# Designing a minibinder against a PemK/MazF family toxin

The target is a type II toxin-antitoxin system PemK/MazF family toxin from Methanomicrobiales.

Target sequence: MCGRSTHTEGWRMTEPAQGSIILVDFSYSNQSQSKVRPALVVSNSRYNRISRDVIVMKITSRKPKMMAVGLTNADLSTGSLDHSSFVQADGIYALEKDLICDTIGIVNAAKMREIQNLVSELFSPDSE

Starting binder sequence: MESADEFFIRMKRALKKGPSPEDLREFKEAVQEATDPNDKFLAAALLLLFMKEYRRRQRRRRR

The predicted pose of the binder on its target:
């Protein structure tokens, strides 16, 4: 559990938007102490509405060795980050909505497009 | 064209039965054929999830 009790009734009943920076509770991973870490919601609103999960990418303060996208406060349309950070595009996972503790910001469209391009390019045909 | 939900379900089924190189190729082609950028991105993101699990299982087989 994230140790927070500040839930608006609507928060648990609404899916997070694509581009949301969320805080995630990793307490269920067999650890004795709570771990709360940021992640970026990359699944779109249609998927988020009908799924029990959202698809997210890890956000870290350490630069990943590969598939890293820089993330600063200039890249946010709302909210803020304490530090310059990185989105780790291959640090992708499905996350149960119930593990979301909070939304701390929203990434702007330009940065989201940068992430989209990186991921989509990974699967581009070799002969092109 | 397959929706992102249908793609995710198909991907999860392949992971359960033991993913194959043919599964990987088919899913990669589906991503490449997507025309809407938002659908393409979501499909590509889901394929990244699939590939993480595929690689993890390949490492276990080598032991």

Every structure and every effect on binding described here comes from computation rather than from an experiment.

## Trial 1

Q: What does K28→A, in the binder's second helix, do to the starting design?

A: Computed binding goes down, and the starting design remains the running best. K28 only grazes the target's F123, yet with alanine the binder cannot be placed reliably. So faint a contact hardly explains the loss; perhaps the long side chain helps support the binder's own fold.

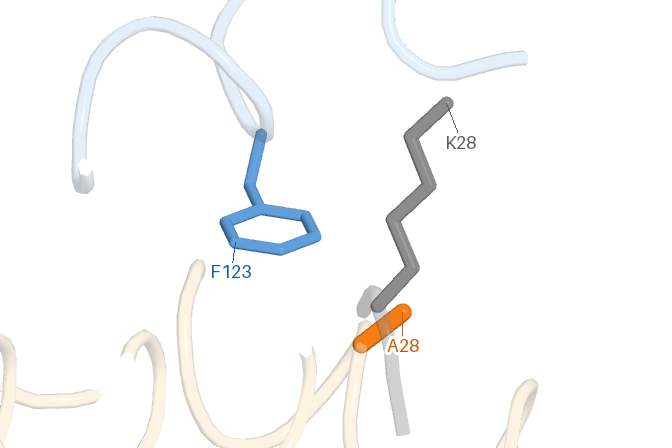
K28→A beside the target's F123, with the old side chain in gray, the new one in orange and target residues in blue. Throughout, dashed lines are the polar contacts of just the one model drawn; only those that persist from model to model count as bonds in the text.

## Trial 2

Q: How does the binder fare with F8→Y/F41→L, in its first and third helices?

A: It scores far below the running best, and both replacements are dropped. Binder F8 rests against the target's Y47, while F41 sits among the target's V42, I115, Q116 and V119. The variant has no dependable bound position. Leucine may fill that largely nonpolar site less well than a flat ring, although the added hydroxyl at position 8 could also contribute.

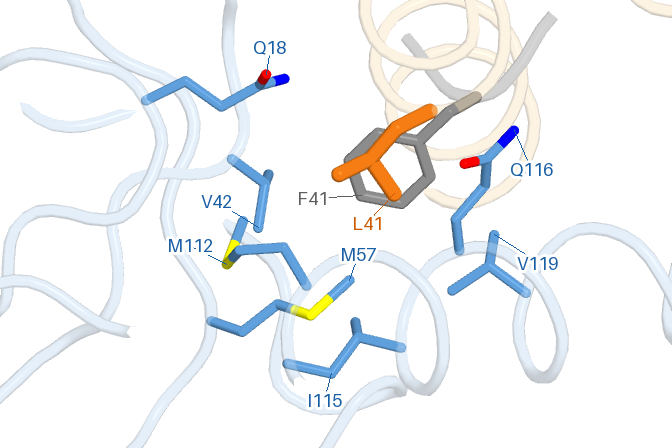
F41→L with the target's V42, I115, Q116, V119 and their neighbours.

## Trial 3

Q: What follows from K40→E/L47→A, both in the third helix?

A: The pair underperforms in silico and is not kept. Binder K40 brushes the target's S120, and L47 lies against the target's F123; after the change, the modelled complex is uncertain. Trimming leucine plausibly removes nonpolar cover from the F123 ring, but the charge reversal at position 40 cannot be separated from it.

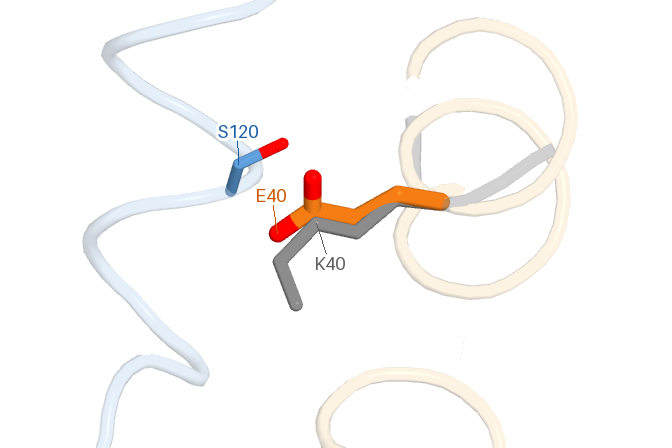
K40→E near the target's S120.

## Trial 4

Q: Does K28→I/E33→A, in the second helix, shift the prediction?

A: Computed binding stays about level, so the running best is unchanged. Isoleucine skims the target's F123 just as lysine does, and binder position 33 has no lasting contact with either side chain. Set beside trial 1, this suggests that some bulk at position 28 matters more than a positive charge.

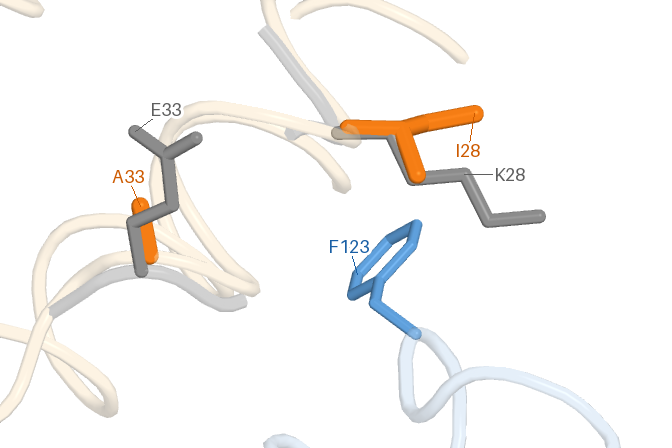
K28→I/E33→A, shown with the target's F123.

## Trial 5

Q: What happens when F8→T is made alone in the first helix?

A: The variant scores about the same as the running best and is not adopted. Threonine still meets the target's Y47, and binder L46 now touches that tyrosine too. An aromatic ring therefore seems dispensable at position 8, possibly because L46 can share the job of covering Y47.

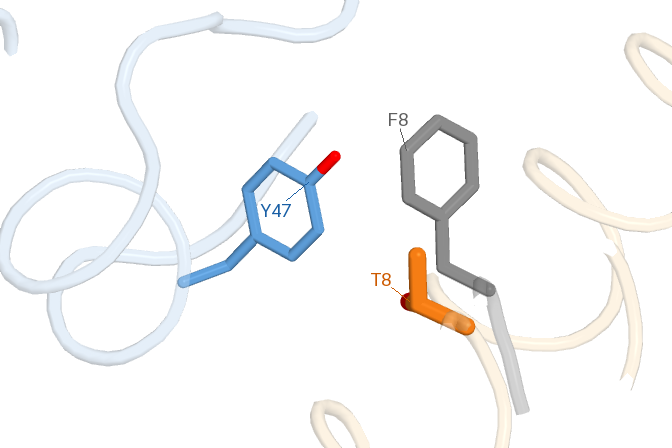
F8→T next to the target's Y47.

## Trial 6

Q: How does L49→R, in the third helix, compare with the running best?

A: It is inferior by the score, so leucine stays. Binder L49 nestles against the target's I55, I92 and Y93, and with arginine no trustworthy arrangement emerges. The likely reason is that a charged group is costly to bury among these hydrophobic strand residues.

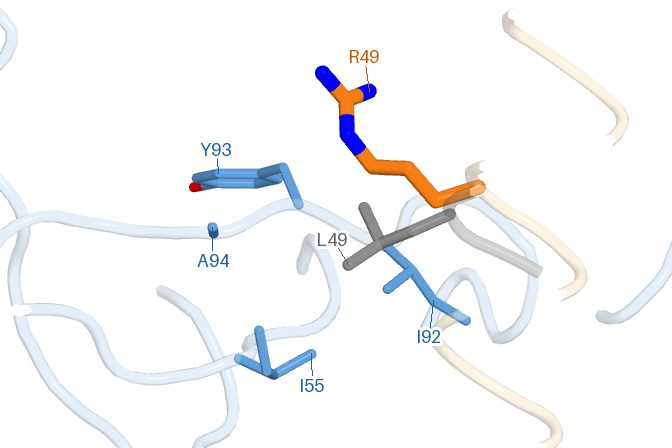
L49→R with the target's I55, I92, Y93 and A94.

## Trial 7

Q: What is the effect of F8→E/L48→F, in the first and third helices?

A: Computed binding goes down, and neither replacement is carried forward. Binder F8 touches the target's Y47, and L48 fits among the target's I92, V119, L122 and F123. The variant's placement is unresolved. A rigid ring may be awkward in the hollow that leucine occupies, or glutamate may be a poor neighbour for Y47; the trial cannot tell which.

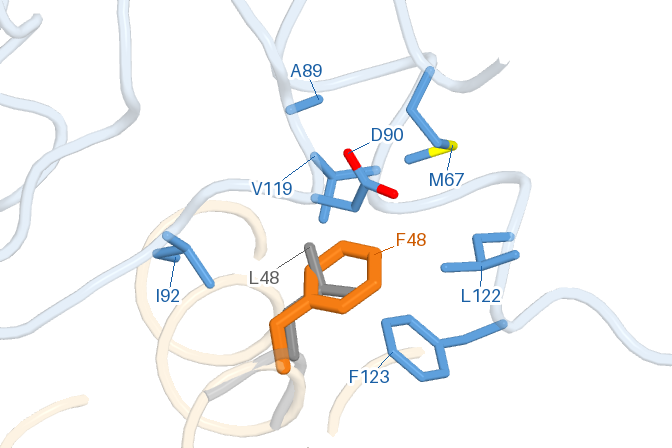
L48→F with the target's I92, V119, L122, F123 and nearby loop residues.

## Trial 8

Q: Where does F8→M/K28→R, in the first and second helices, leave the design?

A: It roughly ties in silico, and the running best stands. Methionine keeps the contact with the target's Y47 and also reaches the target's I50, while arginine retains lysine's light touch on the target's F123. Both positions appear to accept a long, flexible side chain, and an added contact need not improve the prediction.

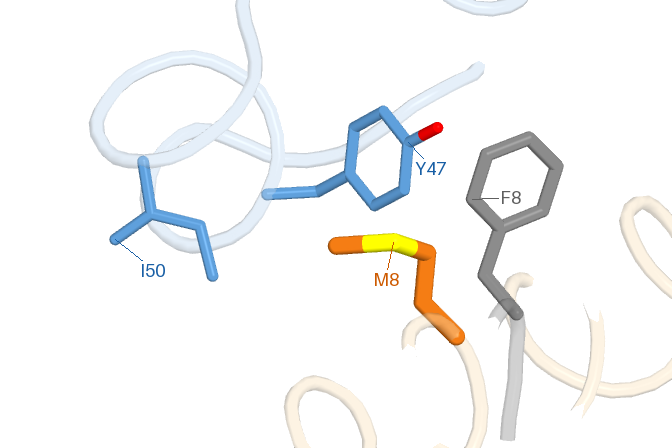
F8→M beside the target's Y47 and I50.

## Trial 9

Q: What comes of V31→L/F41→Y, in the second and third helices?

A: This pair scores below the running best and is set aside. Binder V31 leans on the target's F123, and F41 occupies the site around the target's V42 and V119. Once both are enlarged, the binder's position becomes doubtful. Leucine could crowd F123, or tyrosine's hydroxyl could end up buried without a hydrogen-bond partner.

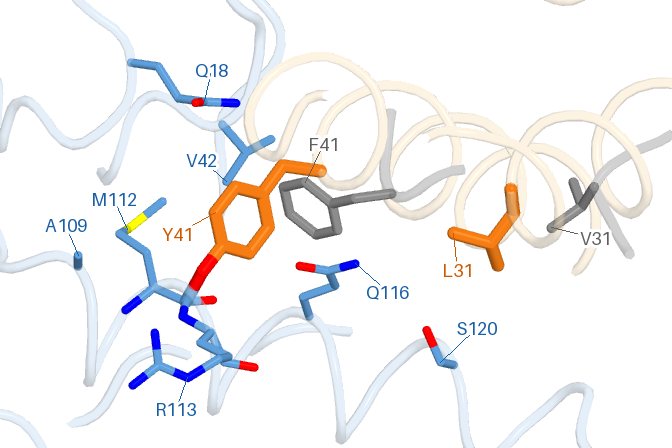
V31→L/F41→Y with target residues including V42, M112 and Q116.

## Trial 10

Q: How do the adjacent third-helix replacements K40→L/F41→W perform?

A: They underperform by a wide margin in silico, and both are discarded. Binder K40 has only a glancing contact with the target's S120, whereas F41 is closely surrounded by the target's V42, I115, Q116 and V119. The new contacts cannot be read with confidence. Tryptophan may be too large for this site, though its effect is not isolated.

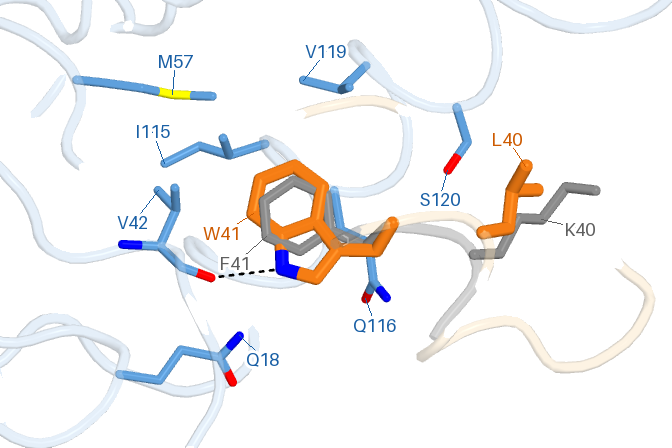
K40→L/F41→W with target residues including V42, Q116, V119 and S120.

## Trial 11

Q: What does K28→Y/F41→I, in the second and third helices, produce?

A: Computed binding goes down sharply, leaving the starting design as the running best. The slight contact of binder K28 with the target's F123 and the close fit of F41 near the target's V119 give way to an ill-defined complex. Branched isoleucine probably cannot reproduce the shape of a phenyl ring. Position 41 is the common thread in several losses, although a second replacement accompanies it each time.

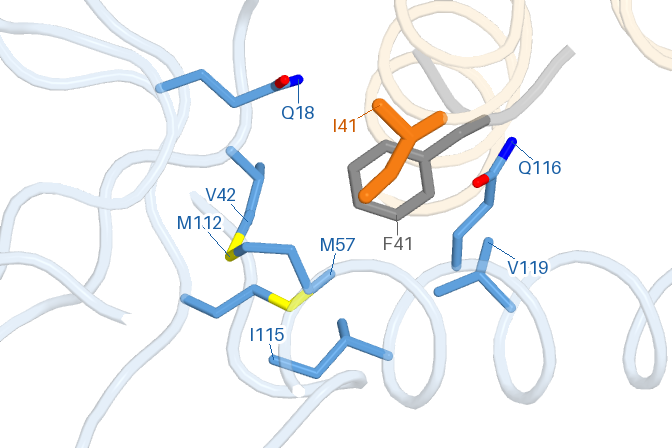
F41→I with the target's V42, I115, Q116, V119 and surrounding residues.

## Trial 12

Q: What does L48→M do on its own in the third helix?

A: It is superior by the score and becomes the running best. Methionine preserves leucine's contacts with the target's I92, V119, L122 and F123, and extends to the target's M67 and D90. Its unbranched, flexible chain presumably follows the contours of this hollow while staying hydrophobic, something the stiff phenylalanine of trial 7 may be unable to do.

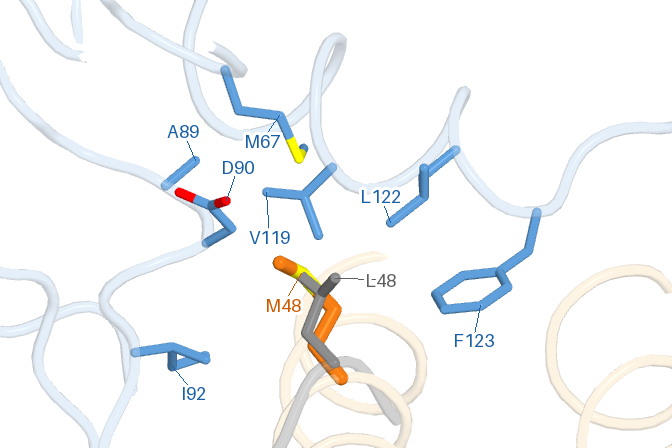
L48→M with target residues including M67, D90, I92, V119, L122 and F123.

## Trial 13

Q: How does F41→L/A44→W, in the third helix, fare on the design carrying M48?

A: It is far inferior by the score, and the running best keeps F41 and A44. Binder A44 lies close against the target's V119 and F123, about a helical turn from where F41 meets the target's Q116 and V119. The variant settles into no credible bound arrangement. Tryptophan may clash where only a methyl group sat, and losing the ring at position 41 may add to the damage.

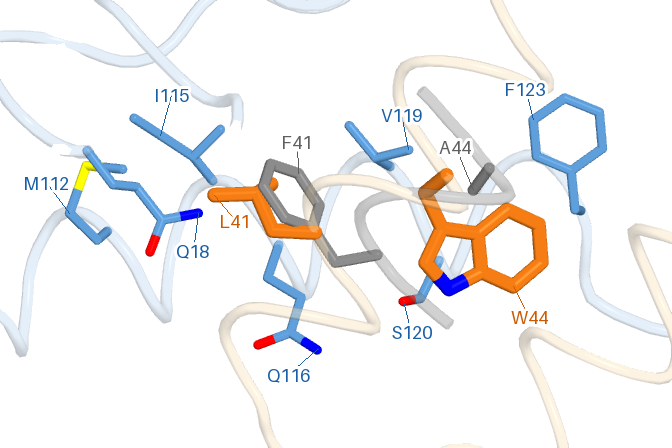
F41→L/A44→W with target residues including Q116, V119 and F123.

## Trial 14

Q: What happens with A45→L, in the middle of the third helix?

A: Computed binding goes up, and L45 joins M48 in the running best. Alanine scarcely reaches the target's I92 and V119, whereas leucine presses against both and adds the target's V42 and I55. It appears to fill an empty hydrophobic space.

The wider interface shifts too. Binder D5 and K12 form salt bridges with the target's R46 and D53, respectively, and binder F41 meets the target's M112. Meanwhile, binder Q32, K40 and L42 lose their respective contacts with the target's P125, S120 and S43.

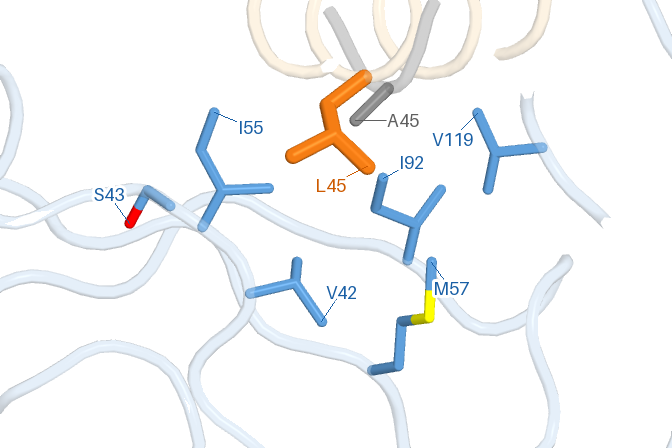
A45→L with the target's V42, S43, I55, M57, I92 and V119.

## Trial 15

Q: What is the result of F41→Y/L45→S, both in the third helix?

A: The variant scores far below the running best, so F41 and L45 remain. Binder F41 touches the target's V42, M112, Q116 and V119, and L45 covers the neighbouring patch that includes the target's I55 and I92. With hydroxyl groups at both positions, the binding geometry is no longer clear. Serine probably reopens the space that leucine fills, and tyrosine may bring unwelcome polarity next door.

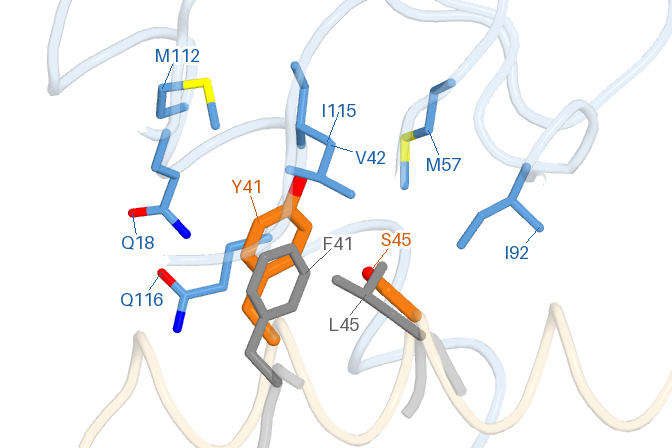
F41→Y/L45→S with target residues including V42, I92, M112 and Q116.

## Trial 16

Q: Does L15→A/Q32→R, in the first and second helices, make a difference?

A: The pair outperforms the running best in silico, and both replacements are kept. Binder position 15 has no persistent target contact before or after, and arginine gives up the marginal contact that Q32 has with the target's F123. Elsewhere, binder I9 gains the target's I50, while L45 loses the target's V119. These contacts do not explain the gain, and neither replacement can be credited alone.

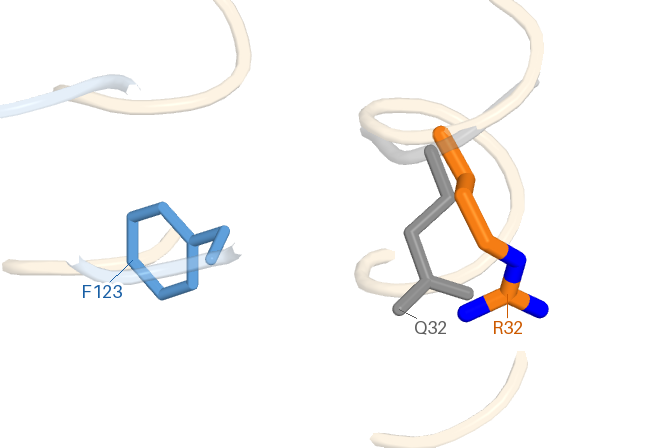
Q32→R, shown with the target's F123.

## Trial 17

Q: How does the design respond to K12→Q/R63→Q, in the first helix and at the C-terminus?

A: It scores above the running best and takes its place. Binder K12 lies against the target's D53 in a salt bridge; glutamine instead hydrogen-bonds to the target's Y47, S51 and D53. An amide can both donate and accept hydrogen bonds, which may suit this polar patch better than a charge does. Binder position 63 makes no stable contact either way, so Q12 is the likelier cause, though it is not tested alone.

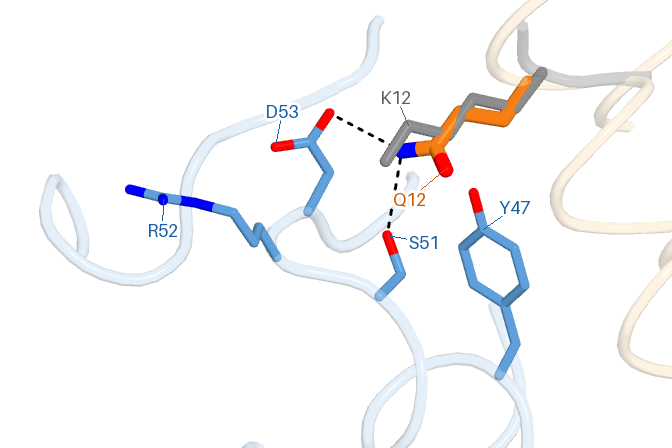
K12→Q with the target's Y47, S51, R52 and D53.

## Trial 18

Q: What does K52→M, in the third helix, do to the prediction?

A: Computed binding goes down, and lysine is retained. Binder K52 hydrogen-bonds to the backbone of the target's D90 and I92, while methionine merely rests against D90. Binder I9 gains the target's Y47, but binder Q12 loses its hydrogen bond to the target's S51, and binder F41 and L45 lose the target's V42 and I55, respectively. Lysine's amino group probably anchors this end of the helix to backbone carbonyls, which methionine cannot do.

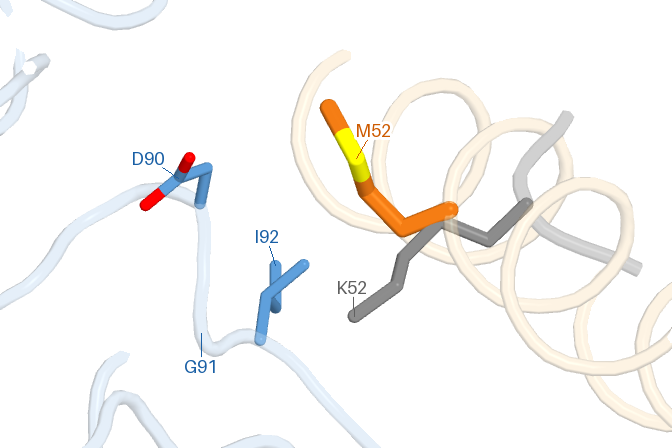
K52→M with the target's D90, G91 and I92.

## The best design

The best design overall comes from trial 17 and carries K12→Q/L15→A/Q32→R/A45→L/L48→M/R63→Q. It scores far above the starting design, and its interface is predicted with confidence.

Final binder sequence: MESADEFFIRMQRAAKKGPSPEDLREFKEAVREATDPNDKFLAALLLMLFMKEYRRRQRRRRQ

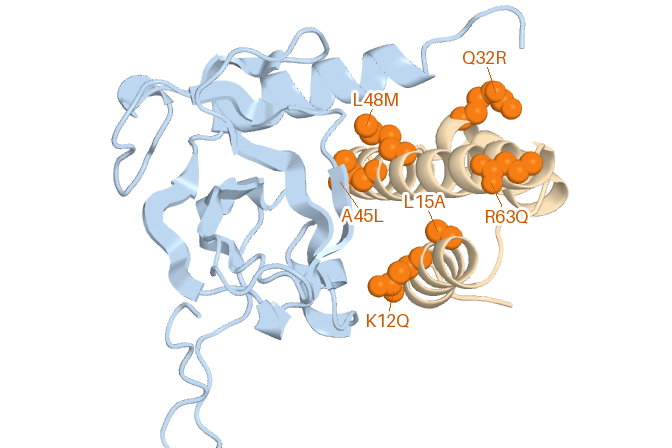
The whole final complex, with the target in pale blue, the binder in pale orange and the side chains that differ from the start as orange spheres.

## What this target wants from a binder

The predictions favor a hydrophobic third helix with side chains matched to the available space. Binder L45 covers the target's V42, I55 and I92, flexible M48 fits among the target's I92, V119, L122 and F123, and L49 meets the target's I55, I92 and Y93. Binder A44 and L47 flank the target's F123, while L42 and L46 lie against the target's Y47. Phenylalanine looks the safest choice at binder position 41, beside the target's V42, M112, Q116 and V119: every variant lacking it scores lower, though each also carries another replacement.

Around this core, the predictions favor well-placed polar groups. Binder K52 donates hydrogen bonds to the backbone of the target's D90 and I92, and Q12 bonds with the target's Y47, S51 and D53. In the final model, binder D5 and D39 pair with the target's R46, and binder K16 with the target's D53, although none of those binder residues is varied. Binder position 8 tolerates threonine or methionine, and position 28 tolerates isoleucine or arginine.

The clearest things to avoid, by these predictions, are arginine at binder position 49, methionine at 52 and alanine at 28. Paired replacements also advise caution with a bulky ring at 44 or 48, a small polar residue at 45 and a shortened side chain at 47.